# Antibody Fv designs against a YgiT-type zinc finger protein

Target, a YgiT-type zinc finger protein from Morganella: MKDMESCPVCGEGSLHPAQEEVEIEYKSEKHSVTLMSHICDECGSEIATREDAKRNKDTVIALHQERDSRR

Starting Fv, numbered sequentially along each chain: VH: QVQLVQSGAEVKKPGASVKVSCKASGYISTTVFMHWVRQAPGQGLEWMGTIFIGIGKTNYAQKFQGRVSMTRDTSTSTVYMELSSLRYEDTAVYYCARDQRVGLDDYGRVRGDYMAYWGQGTLVTVSS VL: QSVLTQPASVSGSPGQSITISCTGTSSDIGLFNYVSWYQQHPGKAPKLMIYEVSKRASGVSSRFSGSKSGNTASLTISGLQAEDEADYYCFSLVSARYRVFGGGTKLTVL

A model of the two together, with the target as the first chain:
């Protein structure tokens, strides 16, 4: 079982994984993507962990590649 | 896009309790805070407490500790605030307010807790 | 219990700039960058204007800006307009678990 990470901002809360669909624009078209983060259950800080950041970057890259492949 | 709809106005006698509901519509994440804020007539905003919806973890302002209870029902996307042992000075409009997640364009960015969406308010009148 | 102190009222003429202050202790303002500002017109719920000290909420005019220096956060409204007349509240974490509003400032546009 993986323990939840302690909040690096306040030192008191635990980080909980979260996701949100956001709209981004690429080549004059709007796209909906799901981004990952973690939220502290005490101070409310939202943190992109290293894993979140990599996944979010990969998601955006894949969207750009899919769009670039259309005719 | 998220809307918060609160239960209707209430009239209560001193010593009674009141339970106000706040229902969120739309797609609702459970990794958010729902805050309760009240405003007595002609007065400023007063933070009462918060609930982290996913696990039901609460933090109450010291003034209300022992008299307030905040709960949630994730199956109906509803949060409740109950205030007991009501007094005349508890006459106020009670708001629920939810933070909003912002986009993560800025990796590693830290954001604080803030109230982006507000309910319409629920007037609770305490009178004999 | 921590208190965030705001002036009770401020006033300005259309087109001017005004600043509303919010002063606390180092534990209220200086330890966390989580100051937010709310606008409230009579009979309406508050509206988020500024979060994280200086970031504008979605749809908020660039005439609104926020800053912090030491234990004082500031909301500045440039190009003052009649619709800016409202009550303004600052809000901050005072610890990991507790939050507080400032006492509020009534802005009058003369």
């Amino acid at each position: 079982m993986k323990d939840m990470e302690s909040c690096p901002v306040c030192g008191e809360g635990s980080l909980h994984p979260a996701q949100e669909e956001v709209e981004i624009e690429y080549k004059s078209e709007k796209h909906s993507v799901t981004l990952m983060s973690h939220i502290c259950d005490e101070c409310g800080s939202e943190i992109a962990t290293r894993e979140d950041a990599k996944r979010n970057k990969d998601t955006v890259i894949a969207l750009h590649q899919e769009r670039d492949s259309r005719r | 896009q998220v809307q918060l709809v609160q239960s209707g106005a209430e009239v209560k006698k001193p010593g009674a309790s009141v339970k106000v509901s706040c229902k969120a519509s739309g797609y609702i994440s459970t990794t958010v805070f729902m805050h309760w804020v009240r405003q007595a007539p002609g007065q400023g905003l007063e933070w009462m407490g918060t609930i982290f919806i996913g696990i039901g973890k609460t933090n109450y302002a010291q003034k209300f500790q022992g008299r307030v209870s905040m709960t949630r029902d994730t199956s109906t996307s509803t949060v409740y605030m109950e205030l007991s042992s009501l007094r005349y000075e508890d006459t106020a409009v009670y708001y629920c307010a939810r933070d909003q997640r912002v986009g993560l364009d800025d990796y590693g960015r830290v954001r604080g807790d803030y109230m982006a969406y507000w309910g319409q308010g629920t007037l609770v009148t305490v009178s004999s | 219990q921590s208190v965030l102190t705001q002036p009770a009222s401020v006033s300005g003429s259309p087109g001017q700039s005004i600043t509303i202050s919010c002063t606390g202790t180092s534990s209220d303002i200086g330890l966390f960058n989580y100051v937010s500002w709310y606008q409230q017109h009579p009979g309406k719920a508050p509206k988020l204007m500024i979060y994280e000290v200086s970031k504008r909420a979605s749809g908020v005019s660039s005439r609104f800006s926020g800053s912090k220096s030491g234990n004082t956060a500031s909301l500045t409204i440039s190009g003052l307009q009649a619709e800016d007349e409202a009550d303004y509240y600052c809000f901050s974490l005072v610890s990991a678990r507790y939050r507080v509003f400032g006492g509020g400032t009534k802005l009058t546009v003369l």

All structures and binding effects here are predicted from modelled interfaces, not measured.

## VH T31→D, G54→K, Y107→E; VL A96→S

Problem: How should this variant rank against the starting Fv in binding the target?

Solution: Above it, by prediction, so it becomes the working design. VH K54 in CDR-H2 adds a hydrogen bond to the backbone of target P17, and VL S96 in CDR-L3 gains a backbone bond with target C43. VH D31 still rests on target A18, while VH E107 gives up the tyrosine's packing on the target helix. The new bonds may outweigh that loss.

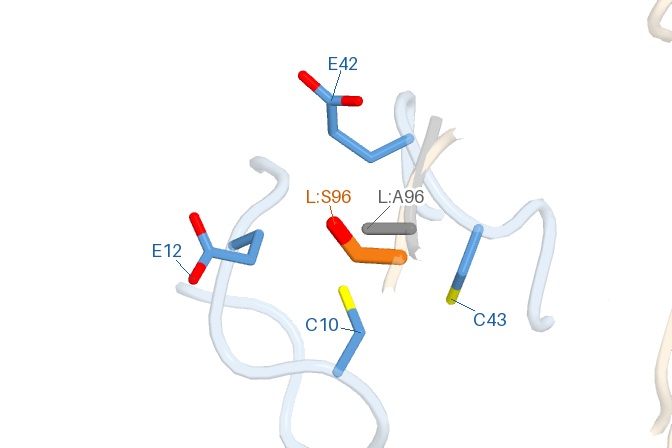
VL A96→S beside target C10, E12, E42 and C43, with the old side chain gray, the new one orange and the target blue. Dashes in these pictures mark polar contacts in a single prediction; some don't hold up in repeat predictions, and the text doesn't count them.

## VH L104→A, D105→V, R109→T, D113→N

Problem: Are these CDR-H3 substitutions likely to gain or lose affinity?

Solution: A gain is predicted, and all four enter the working design. VH T109 pairs backbone to backbone with target A48, and VH N113 bonds to the backbone of target G44. VH A104 trades leucine's packing for light contacts, and VH V105 only brushes the target. The loop may now lie better along the target strand.

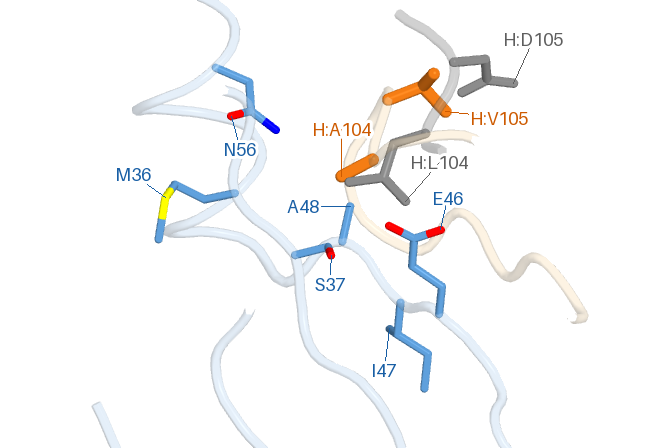
VH L104→A and D105→V near target S37, E46, A48 and N56.

## VH D31→R, I55→L, R101→E; VL S96→A

Problem: Do these substitutions strengthen or weaken the complex?

Solution: They weaken it greatly in the prediction and are dropped. No reliable binding geometry emerges. In the working design, VH R101 forms salt bridges with target E20 and E46 and hydrogen bonds with Q19 and S37. A glutamate facing those two acids is a plausible cause.

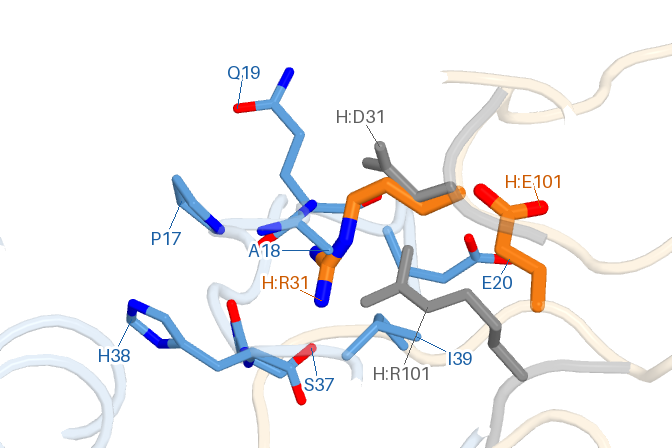
VH D31→R and R101→E laid onto the earlier pose, near target A18, Q19, E20 and S37.

## VH S29→R, N59→G, D106→N; VL Y34→L

Problem: Does this set make a better or a worse binder?

Solution: A worse one, as modelled, so the working design stands. VH R29 gains a salt bridge with target E20, but VH G59 loses the hydrogen bond to target E42, and VL L34 loses the one to target S45. The bond from VL S96 to target C43 also goes. One new ion pair apparently cannot repay these losses.

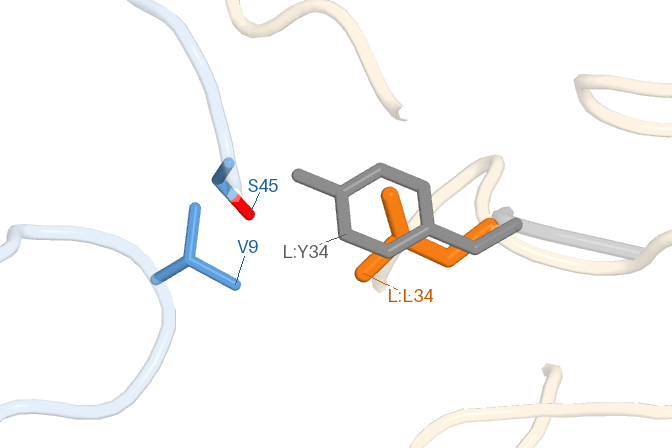
VL Y34→L beside target V9 and S45.

## VH K54→G, V105→M, E107→Y; VL Y34→F

Problem: With these substitutions, would the complex be more or less stable?

Solution: About equally stable, by prediction, and they are not adopted. VH M105 packs against target L35 and N56, and VL F34 exchanges its bond to target S45 for packing on V9. VH G54 loses the bond to target P17. VH Y107 hydrogen-bonds to target R50, where the glutamate has a salt bridge in the working design. Gains and losses seem to cancel.

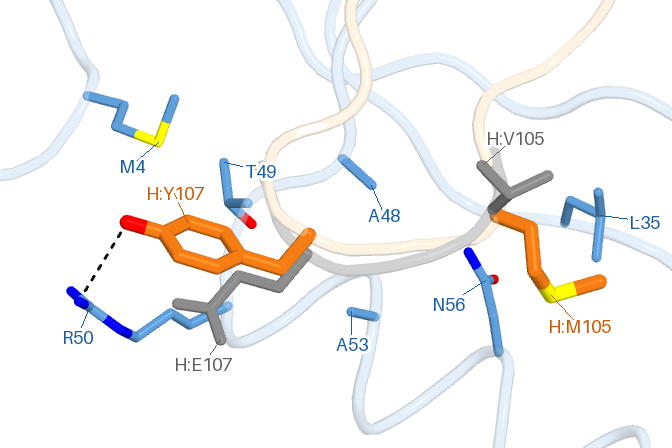
VH V105→M and E107→Y near target L35, T49, R50 and N56.

## VH T58→P, Y114→S; VL L31→F, Y34→F

Problem: Would you expect these substitutions to loosen the Fv's hold?

Solution: No, the predicted hold tightens, and this becomes the working design. In CDR-L1, VL F34 packs against target V9 and S45 in place of a hydrogen bond, while VL F31 grazes V9. Aromatic rings plausibly suit this nonpolar spot. Neither VH position touches the target steadily, so contacts cannot explain any part they play.

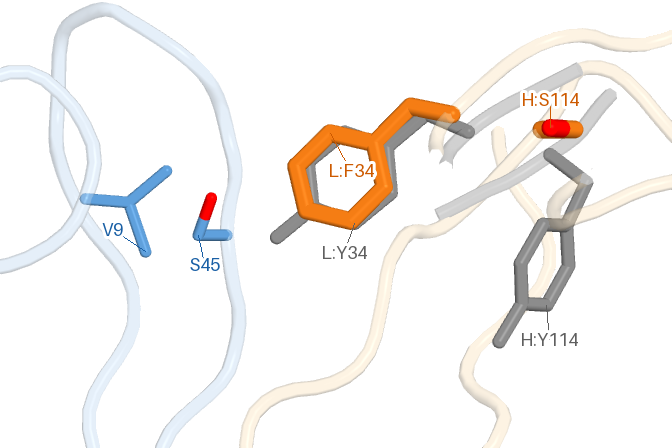
VL Y34→F and VH Y114→S, with target V9 and S45.

## VH Y27→I, R101→L; VL R97→K, R99→K

Problem: Where should this variant rank against the working design?

Solution: Far below it in predicted binding, so it is set aside. VH L101 still packs on target E20 and I39 but cannot make arginine's salt bridges or side-chain hydrogen bonds. VL K97 loses the salt bridge to target E42, and VL K99 keeps only one of two bonds to the target backbone. Lysine preserves charge, but may lack the reach and bonding geometry needed here.

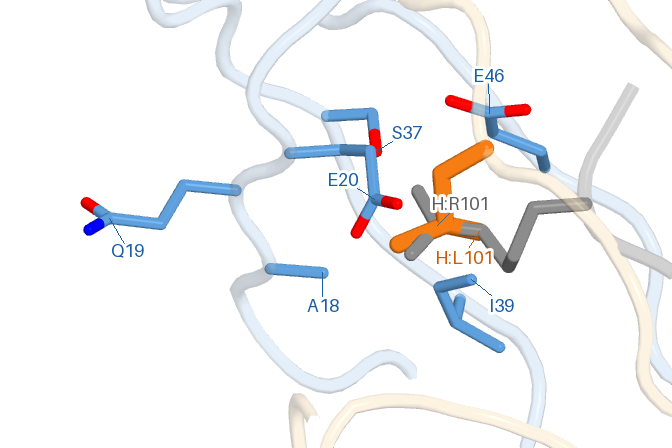
VH R101→L among target E20, S37, I39 and E46.

## VH F33→D, G108→V, N113→L; VL S96→W

Problem: Is affinity likely to rise or fall with this set?

Solution: It is expected to fall sharply, and the set is discarded. The Fv finds no dependable placement. VH D33 would replace a ring packed on target D41 with a like charge. VH V108 could disturb the backbone pairing with target A48, and VL W96 could crowd target C10 and E12. Any of these might be responsible.

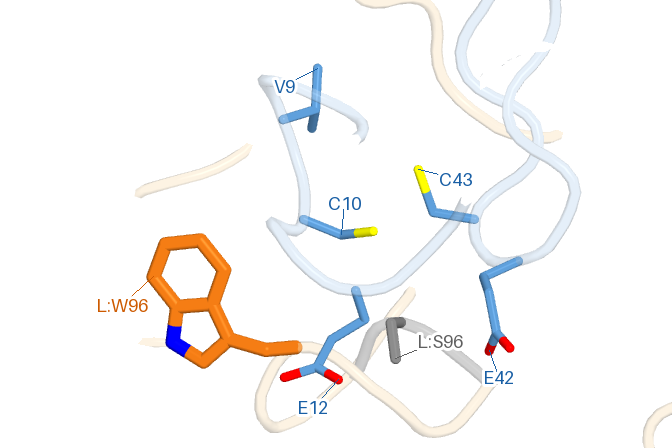
VL S96→W laid onto the earlier pose, near target C10, E12 and C43.

## VH D31→Q, F52→L, V102→S, N113→T

Problem: Is the complex strengthened or weakened by these substitutions?

Solution: Weakened, according to the prediction, so none is kept. VH Q31 preserves the aspartate's contacts with target A18 and Q19. VH L52, however, reaches only target D41, whereas phenylalanine also covers H16 and I39. Neighbouring VH residues lose contacts too, suggesting that the ring helps seat CDR-H2.

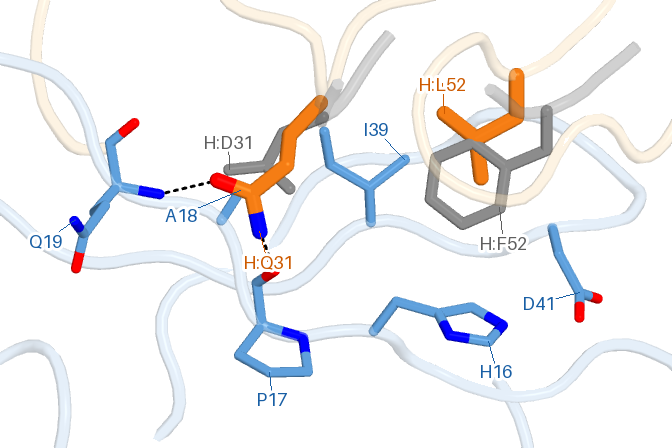
VH D31→Q and F52→L near target H16, A18, Q19, I39 and D41.

## VH M34→F, K54→G, E107→Y; VL R97→S

Problem: Would the Fv bind better or worse with this combination?

Solution: Worse, as computed, and the working design stays. VH Y107 packs on target T49 and R50 without the salt bridge, VL S97 loses the bridge to target E42, and VH G54 cannot bond to target P17. These polar losses may add up, though VH F34, with no steady target contact, could act indirectly.

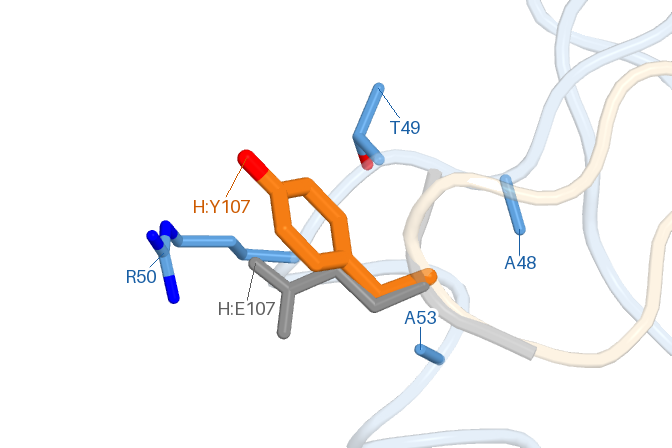
VH E107→Y beside target A48, T49, R50 and A53.

## VH Y27→F, F33→D, I55→L; VL L93→G

Problem: Would these substitutions leave the complex more or less stable?

Solution: Much less stable in the model, so they are left behind. No trustworthy arrangement of the complex appears. VH D33 again puts an acid where a ring meets target D41 and G44, and VL G93 removes the side chain resting on target C43. Both plausibly undermine the grip on this loop.

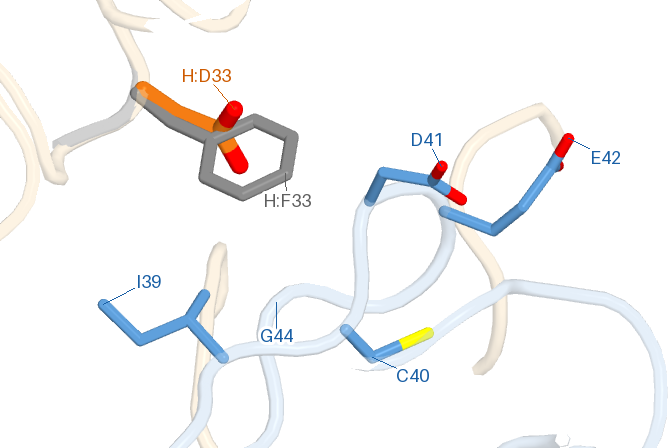
VH F33→D laid onto the earlier pose, near target D41, E42 and G44.

## VH Y27→L, F52→V, D106→M, V110→Y

Problem: Should this set loosen the hold on the target?

Solution: Yes, a large loosening is predicted, and the working design is retained. VH V52 loses all of phenylalanine's packing. VH Y110 lies against target S45 instead of V9 and I47, the nonpolar pair that valine contacts. VH M106 picks up target N56, which seems small compensation for two lost patches.

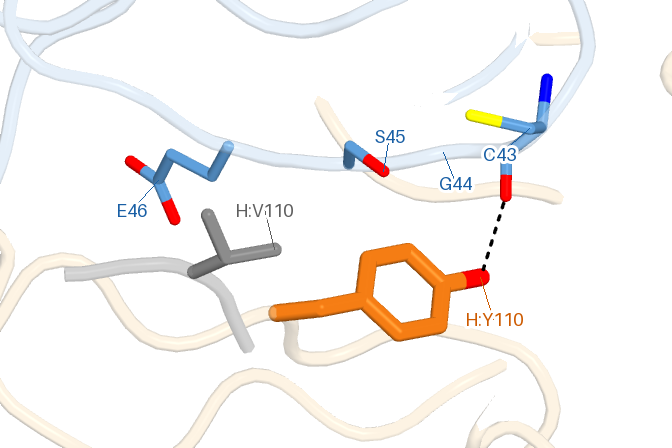
VH V110→Y near target G44, S45 and E46, with the old binder laid onto the new pose.

## VH K57→T, N59→F, A104→P; VL F34→L

Problem: How does this variant compare with the working design?

Solution: Its predicted binding ranks far lower, and it is not kept. VH T57 loses lysine's salt bridges to target D41 and E42, and VH F59 offers E42 only packing. VH P104 leaves target E46 and I47 for S37 while keeping A48, and VL L34 loses target V9. The missing positive charge is a likely contributor.

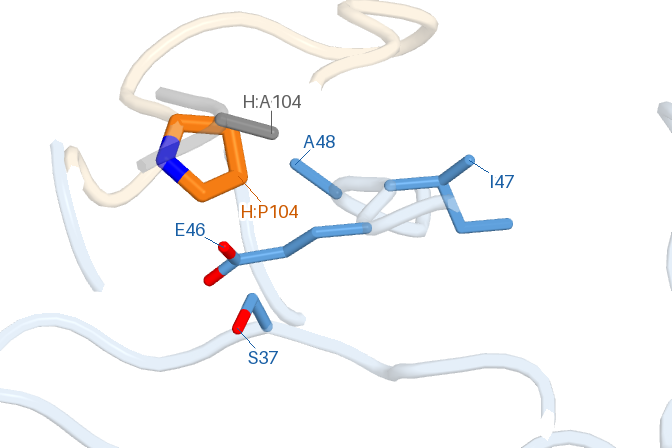
VH A104→P near target S37, E46, I47 and A48.

## VH K54→G, V105→Q; VL F32→Y, R97→S

Problem: Is this variant likely to gain or lose affinity?

Solution: Probably neither; predicted affinity holds, and the working design is unchanged. The bonds from VH K54 to target P17 and from VL R97 to target E42 go, and VL Y32 only skims target V9. In return, VH Q105 packs on target L35, and CDR-H3 gains backbone hydrogen bonds to target E46 and N56. Neither VH K54 nor VL R97 therefore looks indispensable.

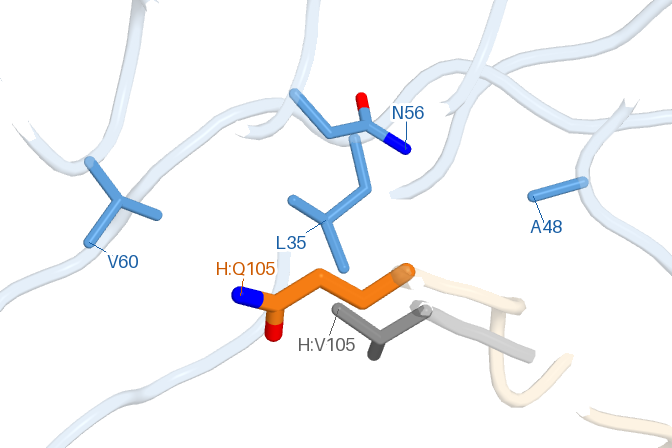
VH V105→Q near target L35, A48, N56 and V60.

## VH D31→M, R101→Q, A104→D, R111→G

Problem: Does this combination strengthen or weaken binding?

Solution: It weakens predicted binding greatly and is dropped. VH Q101 only grazes target E20 and E46, VH D104 loses alanine's packing on the strand, and VH G111 no longer pairs with the backbone of target E46. VH M31 gains packing on target H16 and I39, but shifting CDR-H3 toward negative charge probably suits this acidic surface poorly.

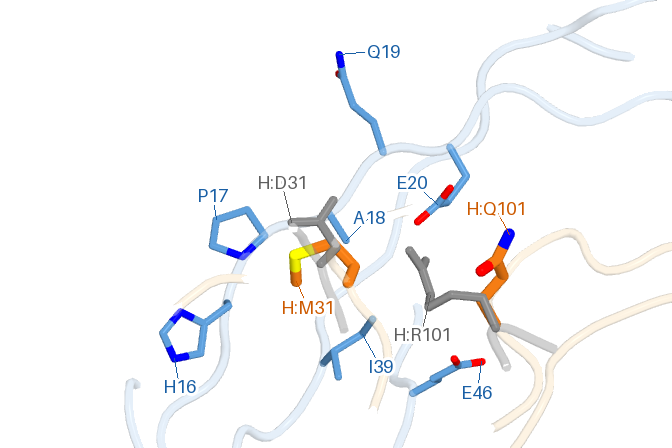
VH R101→Q and D31→M near target H16, A18, E20, I39 and E46.

## VH Y27→W, K57→H, G103→E; VL F31→N

Problem: Do these substitutions give a better or a worse binder?

Solution: A worse one is predicted, so the working design stands. VH H57 hydrogen-bonds to target E42 but loses both salt bridges, probably because histidine is shorter and mostly uncharged. VH E103 touches target V22 while adding an acid near E20 and E46. VH W27 and VL N31 lose light contacts.

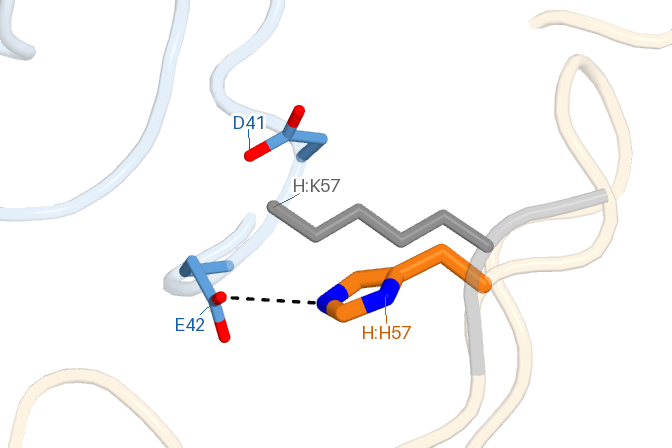
VH K57→H beside target D41 and E42.

## What the target wants from a binder

The best design carries the substitutions of the first, second and sixth designs. Its predicted binding is far better than the starting Fv's, with moderate confidence in the modelled interface.

Final Fv: VH: QVQLVQSGAEVKKPGASVKVSCKASGYISTDVFMHWVRQAPGQGLEWMGTIFIKIGKPNYAQKFQGRVSMTRDTSTSTVYMELSSLRYEDTAVYYCARDQRVGAVDEGTVRGNSMAYWGQGTLVTVSS VL: QSVLTQPASVSGSPGQSITISCTGTSSDIGFFNFVSWYQQHPGKAPKLMIYEVSKRASGVSSRFSGSKSGNTASLTISGLQAEDEADYYCFSLVSSRYRVFGGGTKLTVL

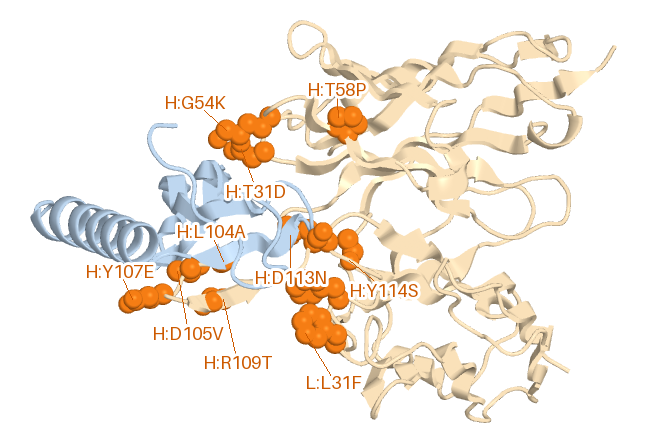
The final complex, with the target pale blue, the binder pale orange and side chains that differ from the start as orange spheres.

Because the substitutions come in groups, the role of each position is an inference. The predictions favor positive charge against the target's acids: arginine at VH 101 for E20 and E46, and lysine at VH 57 for D41 and E42. They also favor backbone pairing of VH G108, T109 and R111 with target A48 and E46, supported by a small VH A104 and a compact, nonpolar VH V110.

Around that core, they favor phenylalanine at VH 33 and 52 over the target surface spanning H16, I39, D41 and G44, and an aromatic VL 34 near target V9 and S45. VL L93, S96 and R99 hold the target loop at C43. VH 54, 105 and 107 and VL 97 appear more flexible in what they accept.

The predictions argue against acids at VH 33, 101 or 104, smaller aliphatic side chains at VH 52 or VL 34, and giving up the charge at VH 57 or 101.